# An antibody Fv against aq_532 from Aquifex aeolicus

The target was the uncharacterized protein aq_532 from Aquifex aeolicus.

Target sequence: SDYLLRAESLFSQLKDANAKEETPYLYGKVKGYYEAIKLYAVEYKEDRIKTLFTLMSKNTKKAVRGAYTEREPLTELITFEPRVYFEEYCDGIMDECFYEKHYEKEKFIELVDYFSLKRRVEFLRNHEGKYCAPFDFGMAEALFNAVSLELMQEKPDEKVLIALREKLEPILVMAEEKLRYAMKKELPCYRNRLSEHIGYWKP

Starting VH and VL, each numbered sequentially along its chain: VH: QVTLKESGPTLVKPTQTLTLTCTFSGFSLSTFGVGVAWIRQPPGKALEWLADIHWDDDEDYYPALKNRLTITKDTSKNQVVLTMTNMDPVDTATYYCARIEAFFEAQGPFDYWGQGTLVTVSS VL: EIVLTQSPDFQSVTPKEKVTITCRASQSIGNYIHWYQQKPDQYPKLLIKYASDSTSGVPSRFSGSGSGTDFTLTINSLEAEDAATYYCQQSYKLPWTFGQGTKVEIK

The predicted pose of the binder on its target:
Amino acid sequence: SDYLLRAESLFSQLKDANAKEETPYLYGKVKGYYEAIKLYAVEYKEDRIKTLFTLMSKNTKKAVRGAYTEREPLTELITFEPRVYFEEYCDGIMDECFYEKHYEKEKFIELVDYFSLKRRVEFLRNHEGKYCAPFDFGMAEALFNAVSLELMQEKPDEKVLIALREKLEPILVMAEEKLRYAMKKELPCYRNRLSEHIGYWKP
Amino acid sequence: QVTLKESGPTLVKPTQTLTLTCTFSGFSLSTFGVGVAWIRQPPGKALEWLADIHWDDDEDYYPALKNRLTITKDTSKNQVVLTMTNMDPVDTATYYCARIEAFFEAQGPFDYWGQGTLVTVSS
Amino acid sequence: EIVLTQSPDFQSVTPKEKVTITCRASQSIGNYIHWYQQKPDQYPKLLIKYASDSTSGVPSRFSGSGSGTDFTLTINSLEAEDAATYYCQQSYKLPWTFGQGTKVEIK
Repeated sequence: SDYLLRAESLFSQLKDANAKEETPYLYGKVKGYYEAIKLYAVEYKEDRIKTLFTLMSKNTKKAVRGAYTEREPLTELITFEPRVYFEEYCDGIMDECFYEKHYEKEKFIELVDYFSLKRRVEFLRNHEGKYCAPFDFGMAEALFNAVSLELMQEKPDEKVLIALREKLEPILVMAEEKLRYAMKKELPCYRNRLSEHIGYWKP
Repeated sequence: QVTLKESGPTLVKPTQTLTLTCTFSGFSLSTFGVGVAWIRQPPGKALEWLADIHWDDDEDYYPALKNRLTITKDTSKNQVVLTMTNMDPVDTATYYCARIEAFFEAQGPFDYWGQGTLVTVSS
Repeated sequence: EIVLTQSPDFQSVTPKEKVTITCRASQSIGNYIHWYQQKPDQYPKLLIKYASDSTSGVPSRFSGSGSGTDFTLTINSLEAEDAATYYCQQSYKLPWTFGQGTKVEIK
């Protein structure tokens, strides 16, 4: 309940700044963090809520500032980088040894199809998702960050991971569809931004 | 225990550039939610926020002074540096650095302050 | 820019009496107000955060209240060591701003 009152204040700030229209990517990111917080509130996980609310508040400040200055930068992308381990096994018949690659927290990574989510979010981030599907991309990015943060926990919560993935998937699909349409039709959001990124795309 | 300390010149001539260093201990700018701010106070006058920088590299400046201010951090040295160009006698003030604790918020109060350093701008 | 107007500018108060300091914001700022105490020739110290939350080491005689545009810092029973200038500060909207200060003296 304390977080609900604080969230009302943040959304009031966003409304005062017309952030939904002026900074839709950051507005979407704020909404995404709020949705993640609500999932944790059902389970009463205060330490997880604290981190997400800080990120929500920071993105609110950046949205309000951006609406006033007509600037909307990309903000944090949080990725979980699992340790890689190799397990040796040997074929006694051929007297050969092979190494099998494993990841820490492999079952949780597989549960949410994490590497696929990561590639999809990074694709949107690197290909004008902020301009062509700002709200959906911002929201998807925040929910993806919540997945990463949960995977970073010593003992990830499977119920929360499933719930986050279920909220994330339809939003991510919508952002991807909007971007694909914009690329196919060469809409201004995509076409007008190509020159800003030419220097970064060298092989 | 959290401490902050300002260092730099105490006398600056008009038009010169002021560089102040905040050296702190008991916390790190790599810590989630933490920031450091610069606040000044002209003699006998109210406090005036100048700039801040946060763990996530976010930085903000007082708009009227933005073109004169630069804030940077060196997390490995526990230092934050403020540079202010084109100093004028009206900029004579005690300059403080302070920690921002943004516990549930993007911007929190200034919970620990340095002792301050008086910078006098005169011919 | 949000202007914080404190009242009164100056207060001379008999020991053990109640001190009330107000801070009025030029627009609604929720509870994003913080109070500082600055004793003569000293750096400011945080007293109250988010309108009413006390900070560690601050005597219980200090309290804060209000929301929206009108905020109050109260010292229930003034001690000699409370002679200082008090500032409110908002963290609702950039740029962050302070009130002009209220000087409290012992009568």

All structures and binding outcomes described here were computed, and none was measured.

## CDR-H3 beside target T54

Judged against the starting sequence, VH A102Y conferred diminished predicted binding. The alanine had made only glancing contact with target T54, and with tyrosine in its place the Fv could not be positioned reliably. The ring may have been too large for the site, although so uncertain a model could not establish that.

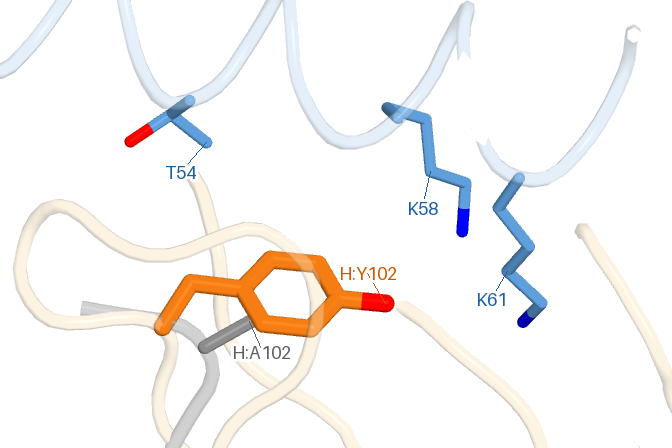
VH A102Y is shown with target T54, K58 and K61, with the old side chain in gray, the new one in orange and target residues in blue. Throughout, dashed lines are the polar contacts of just the one model drawn; the discussion ignores those that don't recur across predictions.

## CDR-H2 and target K58, K61, K62 and R65

Introduced into the same parent sequence, VH H54R produced a loss in predicted binding. The histidine had lightly brushed target K58 and K61, whereas the arginine candidate gave no dependable model of the complex. A positive charge beside these lysines was a plausible source of repulsion.

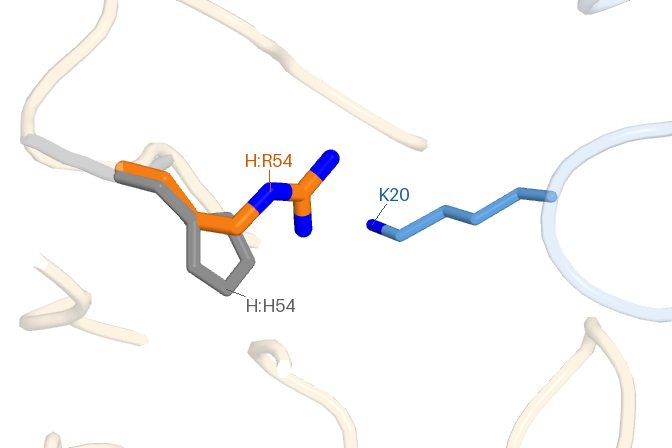
VH H54R is shown with target K20, with the old binder superimposed on the new pose.

The candidate with VH D60W was a weaker predicted binder than the parent sequence. The aspartate had formed salt bridges with target K61 and R65, which a bulky, neutral indole could not reproduce. Their removal was a likely cause, but the new binding geometry was too uncertain to interpret.

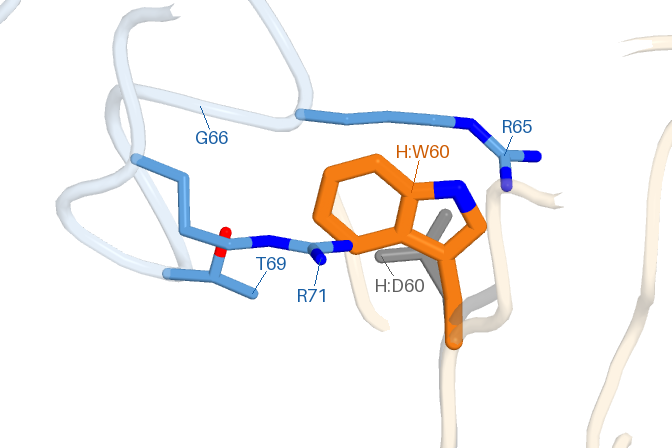
VH D60W is shown with target R65, G66, T69 and R71, with the old binder superimposed on the new pose.

For VH H54Y, the computed change in binding was a large increase. Where histidine had scarcely reached target K58 and K61, tyrosine formed a hydrogen bond with K61. Its longer, uncharged side chain apparently brought a hydroxyl within range of the lysine without repelling it. Elsewhere, VH D58 gained packing against target K58, and VH E105 against target R6, while VH A106 lost its packing against target K61. A backbone hydrogen bond to target T54 passed from VH F103 to VH F104. This candidate became the parent sequence.

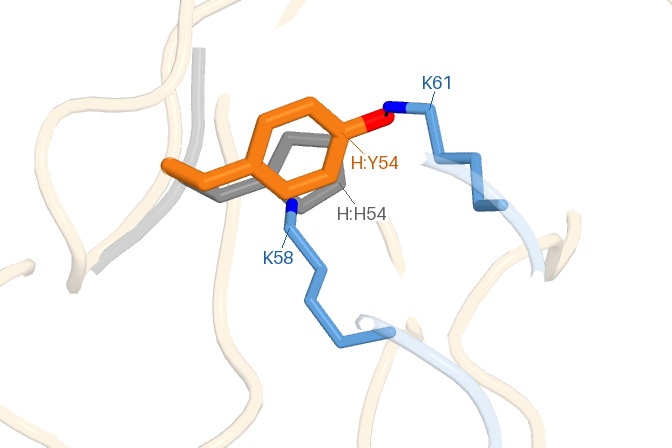
VH H54Y is shown with target K58 and K61.

With VH Y54Q, the modelled hold on the target became looser. Glutamine made a hydrogen bond to target K58 in place of the tyrosine's bond to K61. CDR-H3 gained backbone hydrogen bonds to target T54, but VH D58 no longer rested against target K58 and K62, nor VH F103 against target K50. A hydrogen bond from this position thus seemed insufficient without the reach or shape of tyrosine, which was retained.

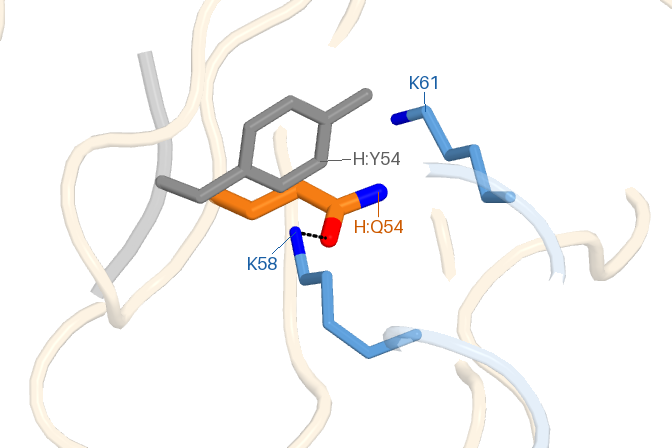
VH Y54Q is shown with target K58 and K61.

Compared with the parent sequence, VH D60E conferred essentially no change in predicted binding. The longer acid kept the salt bridge to target R65 and exchanged target K61 for K62. Nearby, VH D58 gained a bridge to target K62 as VH D56 lost one. These flexible basic side chains seemed able to accept more than one arrangement of carboxylates. The parent sequence kept its aspartate.

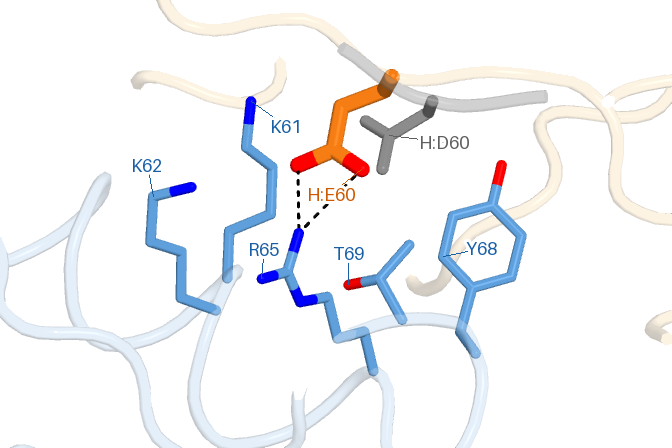
VH D60E is shown with target K61, K62, R65, Y68 and T69.

## The VH loops around target K50 and T54

Placed in the parent sequence, VH A102K produced a large loss in predicted binding. The alanine had only grazed target T54, and no trustworthy placement of the Fv emerged with lysine. Both its length and its positive charge, near a lysine-rich target surface, could have contributed.

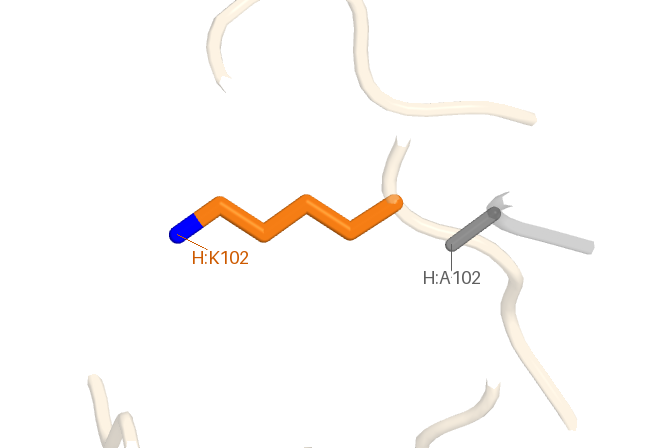
VH A102K is shown with the old binder superimposed on the new pose and no target residue near enough to draw.

The candidate carrying VH F103H was predicted to bind far more weakly than the parent sequence. Phenylalanine had lain against target K50, whereas histidine made a backbone hydrogen bond to target T54. The hydrogen bond from VH Y54 to target K61 also disappeared, as did the packing of VH F104 against target F53. New contacts, including a hydrogen bond from VH Q107 to target S57, evidently did not compensate. The smaller, more polar ring was probably a poorer partner for the hydrocarbon stem of target K50.

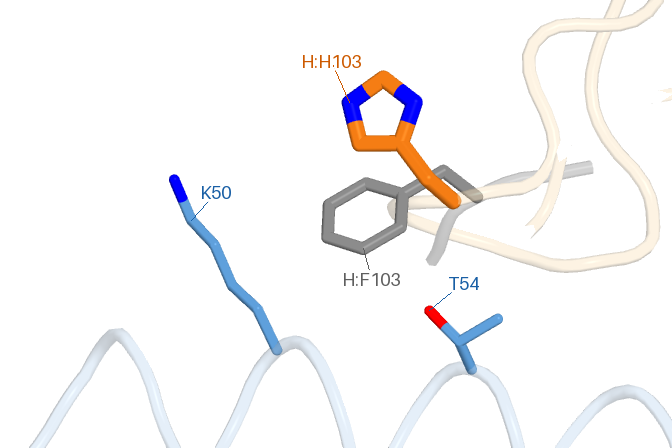
VH F103H is shown with target K50 and T54.

For VH F103Y, the calculated change in binding was an increase. Tyrosine lay against target K50 just as phenylalanine had, consistent with a preference for a six-membered aromatic ring. The unchanged contacts did not explain the gain. The substitution joined VH H54Y in the parent sequence.

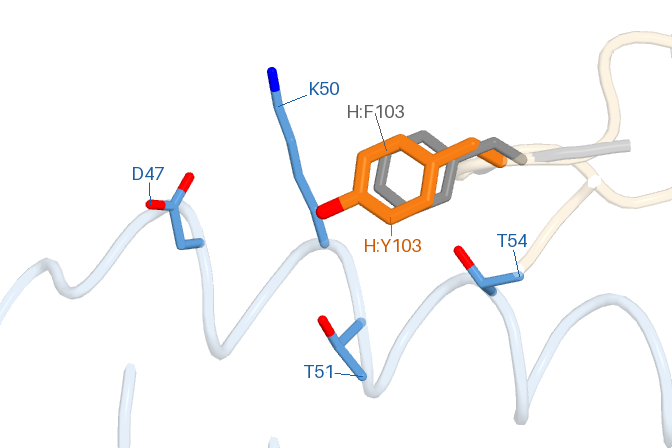
VH F103Y is shown with target D47, K50, T51 and T54.

The CDR-H2 substitution VH W55Y left the predicted hold on the target far looser. Tryptophan had packed against both target T54 and K58, and the tyrosine candidate could not be placed with confidence. The broad indole may have spanned these residues in a way that a single ring could not, and it stayed in the parent sequence.

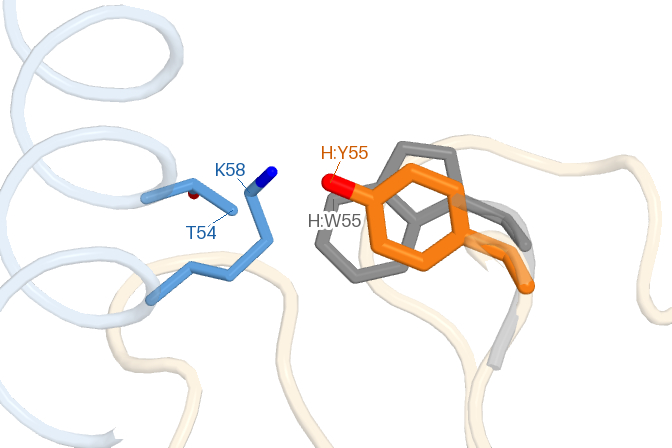
VH W55Y is shown with target T54 and K58.

## CDR-H3, CDR-L3 and the target's N-terminal helix

Judged against the parent sequence, VH F104Y and VH E105D together conferred improved predicted binding. VH Y104 preserved the packing against target R6, K50 and F53, gave up that against target Y3, and added a hydrogen bond to target D2. It also kept the backbone hydrogen bond to target T54 and gained a main-chain to main-chain bond with that residue. The shorter VH D105 retained the salt bridge to target R6 without the glutamate's packing.

Elsewhere, VH Y54 settled against target K58, and VL Y32 lost a hydrogen bond to target Q13. The new bond to target D2 offered a plausible explanation, but neither substitution was tested alone, so the gain could be assigned only to the pair. Both were carried forward.

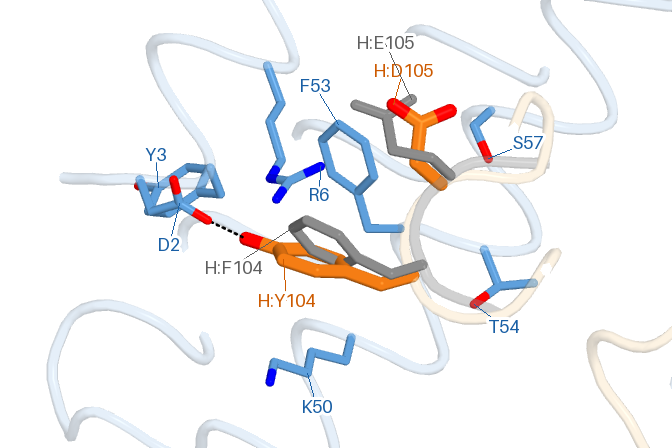
VH F104Y and VH E105D are shown with target D2, Y3, R6, K50, F53, T54 and S57.

Introduced together into this parent sequence, VH A102N and VL Y92T produced a large loss in computed binding. Asparagine traded the alanine's marginal contact with target T54 for an equally marginal one with target R6. In CDR-L3, threonine still packed against target Q13, as tyrosine had. Farther away, VH Y54 lost its packing against target K58, VH D58 exchanged a salt bridge to target K61 for one to K62, and VH Y103 gained contacts with target Y3. The interface appeared to have shifted, and either substitution or both could have been responsible. Neither was kept.

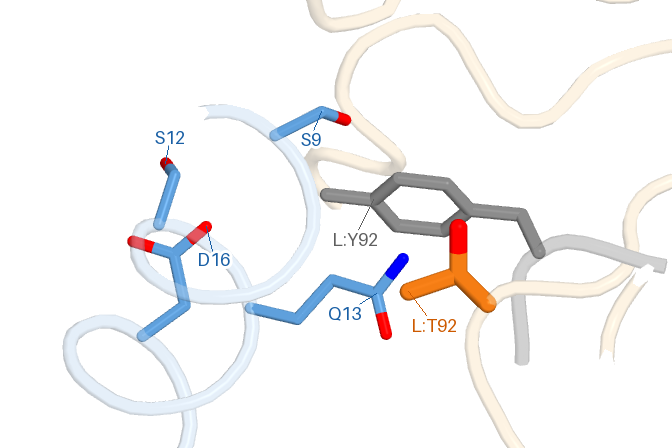
VL Y92T is shown with target S9, S12, Q13 and D16.

The candidate with VH A102S was a far weaker predicted binder than the parent sequence. Where alanine had hardly met target T54, serine made a backbone hydrogen bond to it, as did VH Y103. VH Y104, however, lost its bonds to target D2 and T54, instead packing against target Y3 and hydrogen bonding to target R6. Since serine is only slightly larger than alanine, bulk alone seemed an inadequate explanation. Alanine more likely supported a loop conformation that positioned its neighbours.

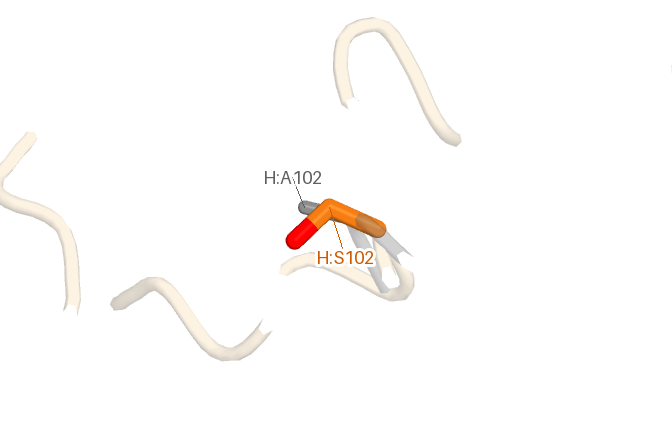
VH A102S is shown with no target residue near enough to draw.

When VH A102Y was made in the current parent sequence, the modelled hold on the target became far looser. Like alanine, tyrosine only skimmed target T54. VH Y104 gained packing against target Y3 and I49 but lost its hydrogen bond to target D2. Packing was also lost between VH W55 and target T54 and between VH Y103 and target K50, while VH K66 came close to the like-charged target R71. The cost again appeared to be indirect, and alanine was retained.

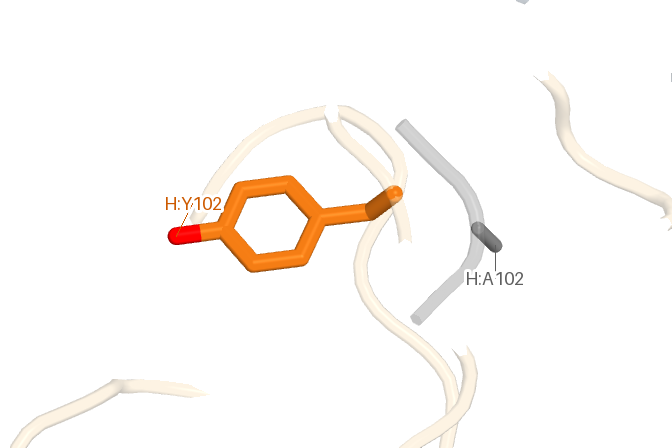
VH A102Y is shown with no target residue close enough to include.

## The interface as a whole

The best design carried VH H54Y, F103Y, F104Y and E105D with an unchanged VL. Its interface was modelled with confidence, and its predicted binding was far better than that of the starting sequence.

Final VH and VL: VH: QVTLKESGPTLVKPTQTLTLTCTFSGFSLSTFGVGVAWIRQPPGKALEWLADIYWDDDEDYYPALKNRLTITKDTSKNQVVLTMTNMDPVDTATYYCARIEAYYDAQGPFDYWGQGTLVTVSS VL: EIVLTQSPDFQSVTPKEKVTITCRASQSIGNYIHWYQQKPDQYPKLLIKYASDSTSGVPSRFSGSGSGTDFTLTINSLEAEDAATYYCQQSYKLPWTFGQGTKVEIK

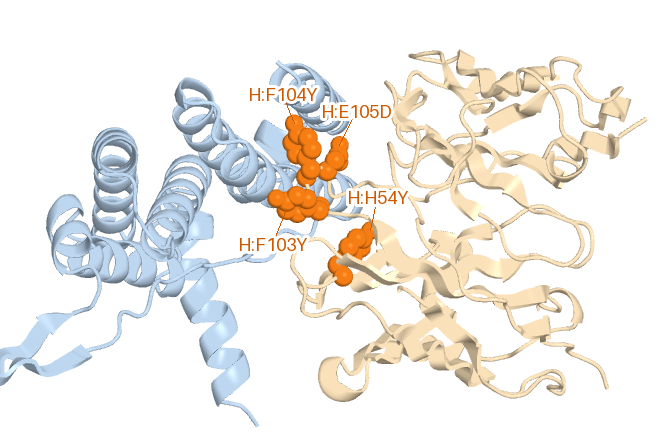
The whole final complex is shown with the target in pale blue, the binder in pale orange and the side chains that differ from the start as orange spheres.

The predictions favored acidic and aromatic side chains against this helical, largely basic surface. In CDR-H2, VH D56, D58 and D60 paired with the cluster of target K58, K61, K62 and R65, and glutamate served about equally well at VH position 60. Tyrosine was preferred at VH position 54 and tryptophan at 55, both lying against target K58 in the final model.

In CDR-H3, the favored arrangement was alanine at 102, tyrosine at 103 against target K50, and the pair Y104 and D105, which between them reached target D2, R6, K50, F53 and T54. VH F32, A106 and Q107 and VL Y32, Y92, K93, L94 and W96 supplied further contacts, although none was varied alone.

The predictions disfavored positive charge at VH 54 or 102, glutamine at VH 54, tryptophan in place of the acid at VH 60, and smaller rings at VH 55 or 103. Every candidate that replaced VH A102 fared worse, even though that alanine made almost no contact with the target.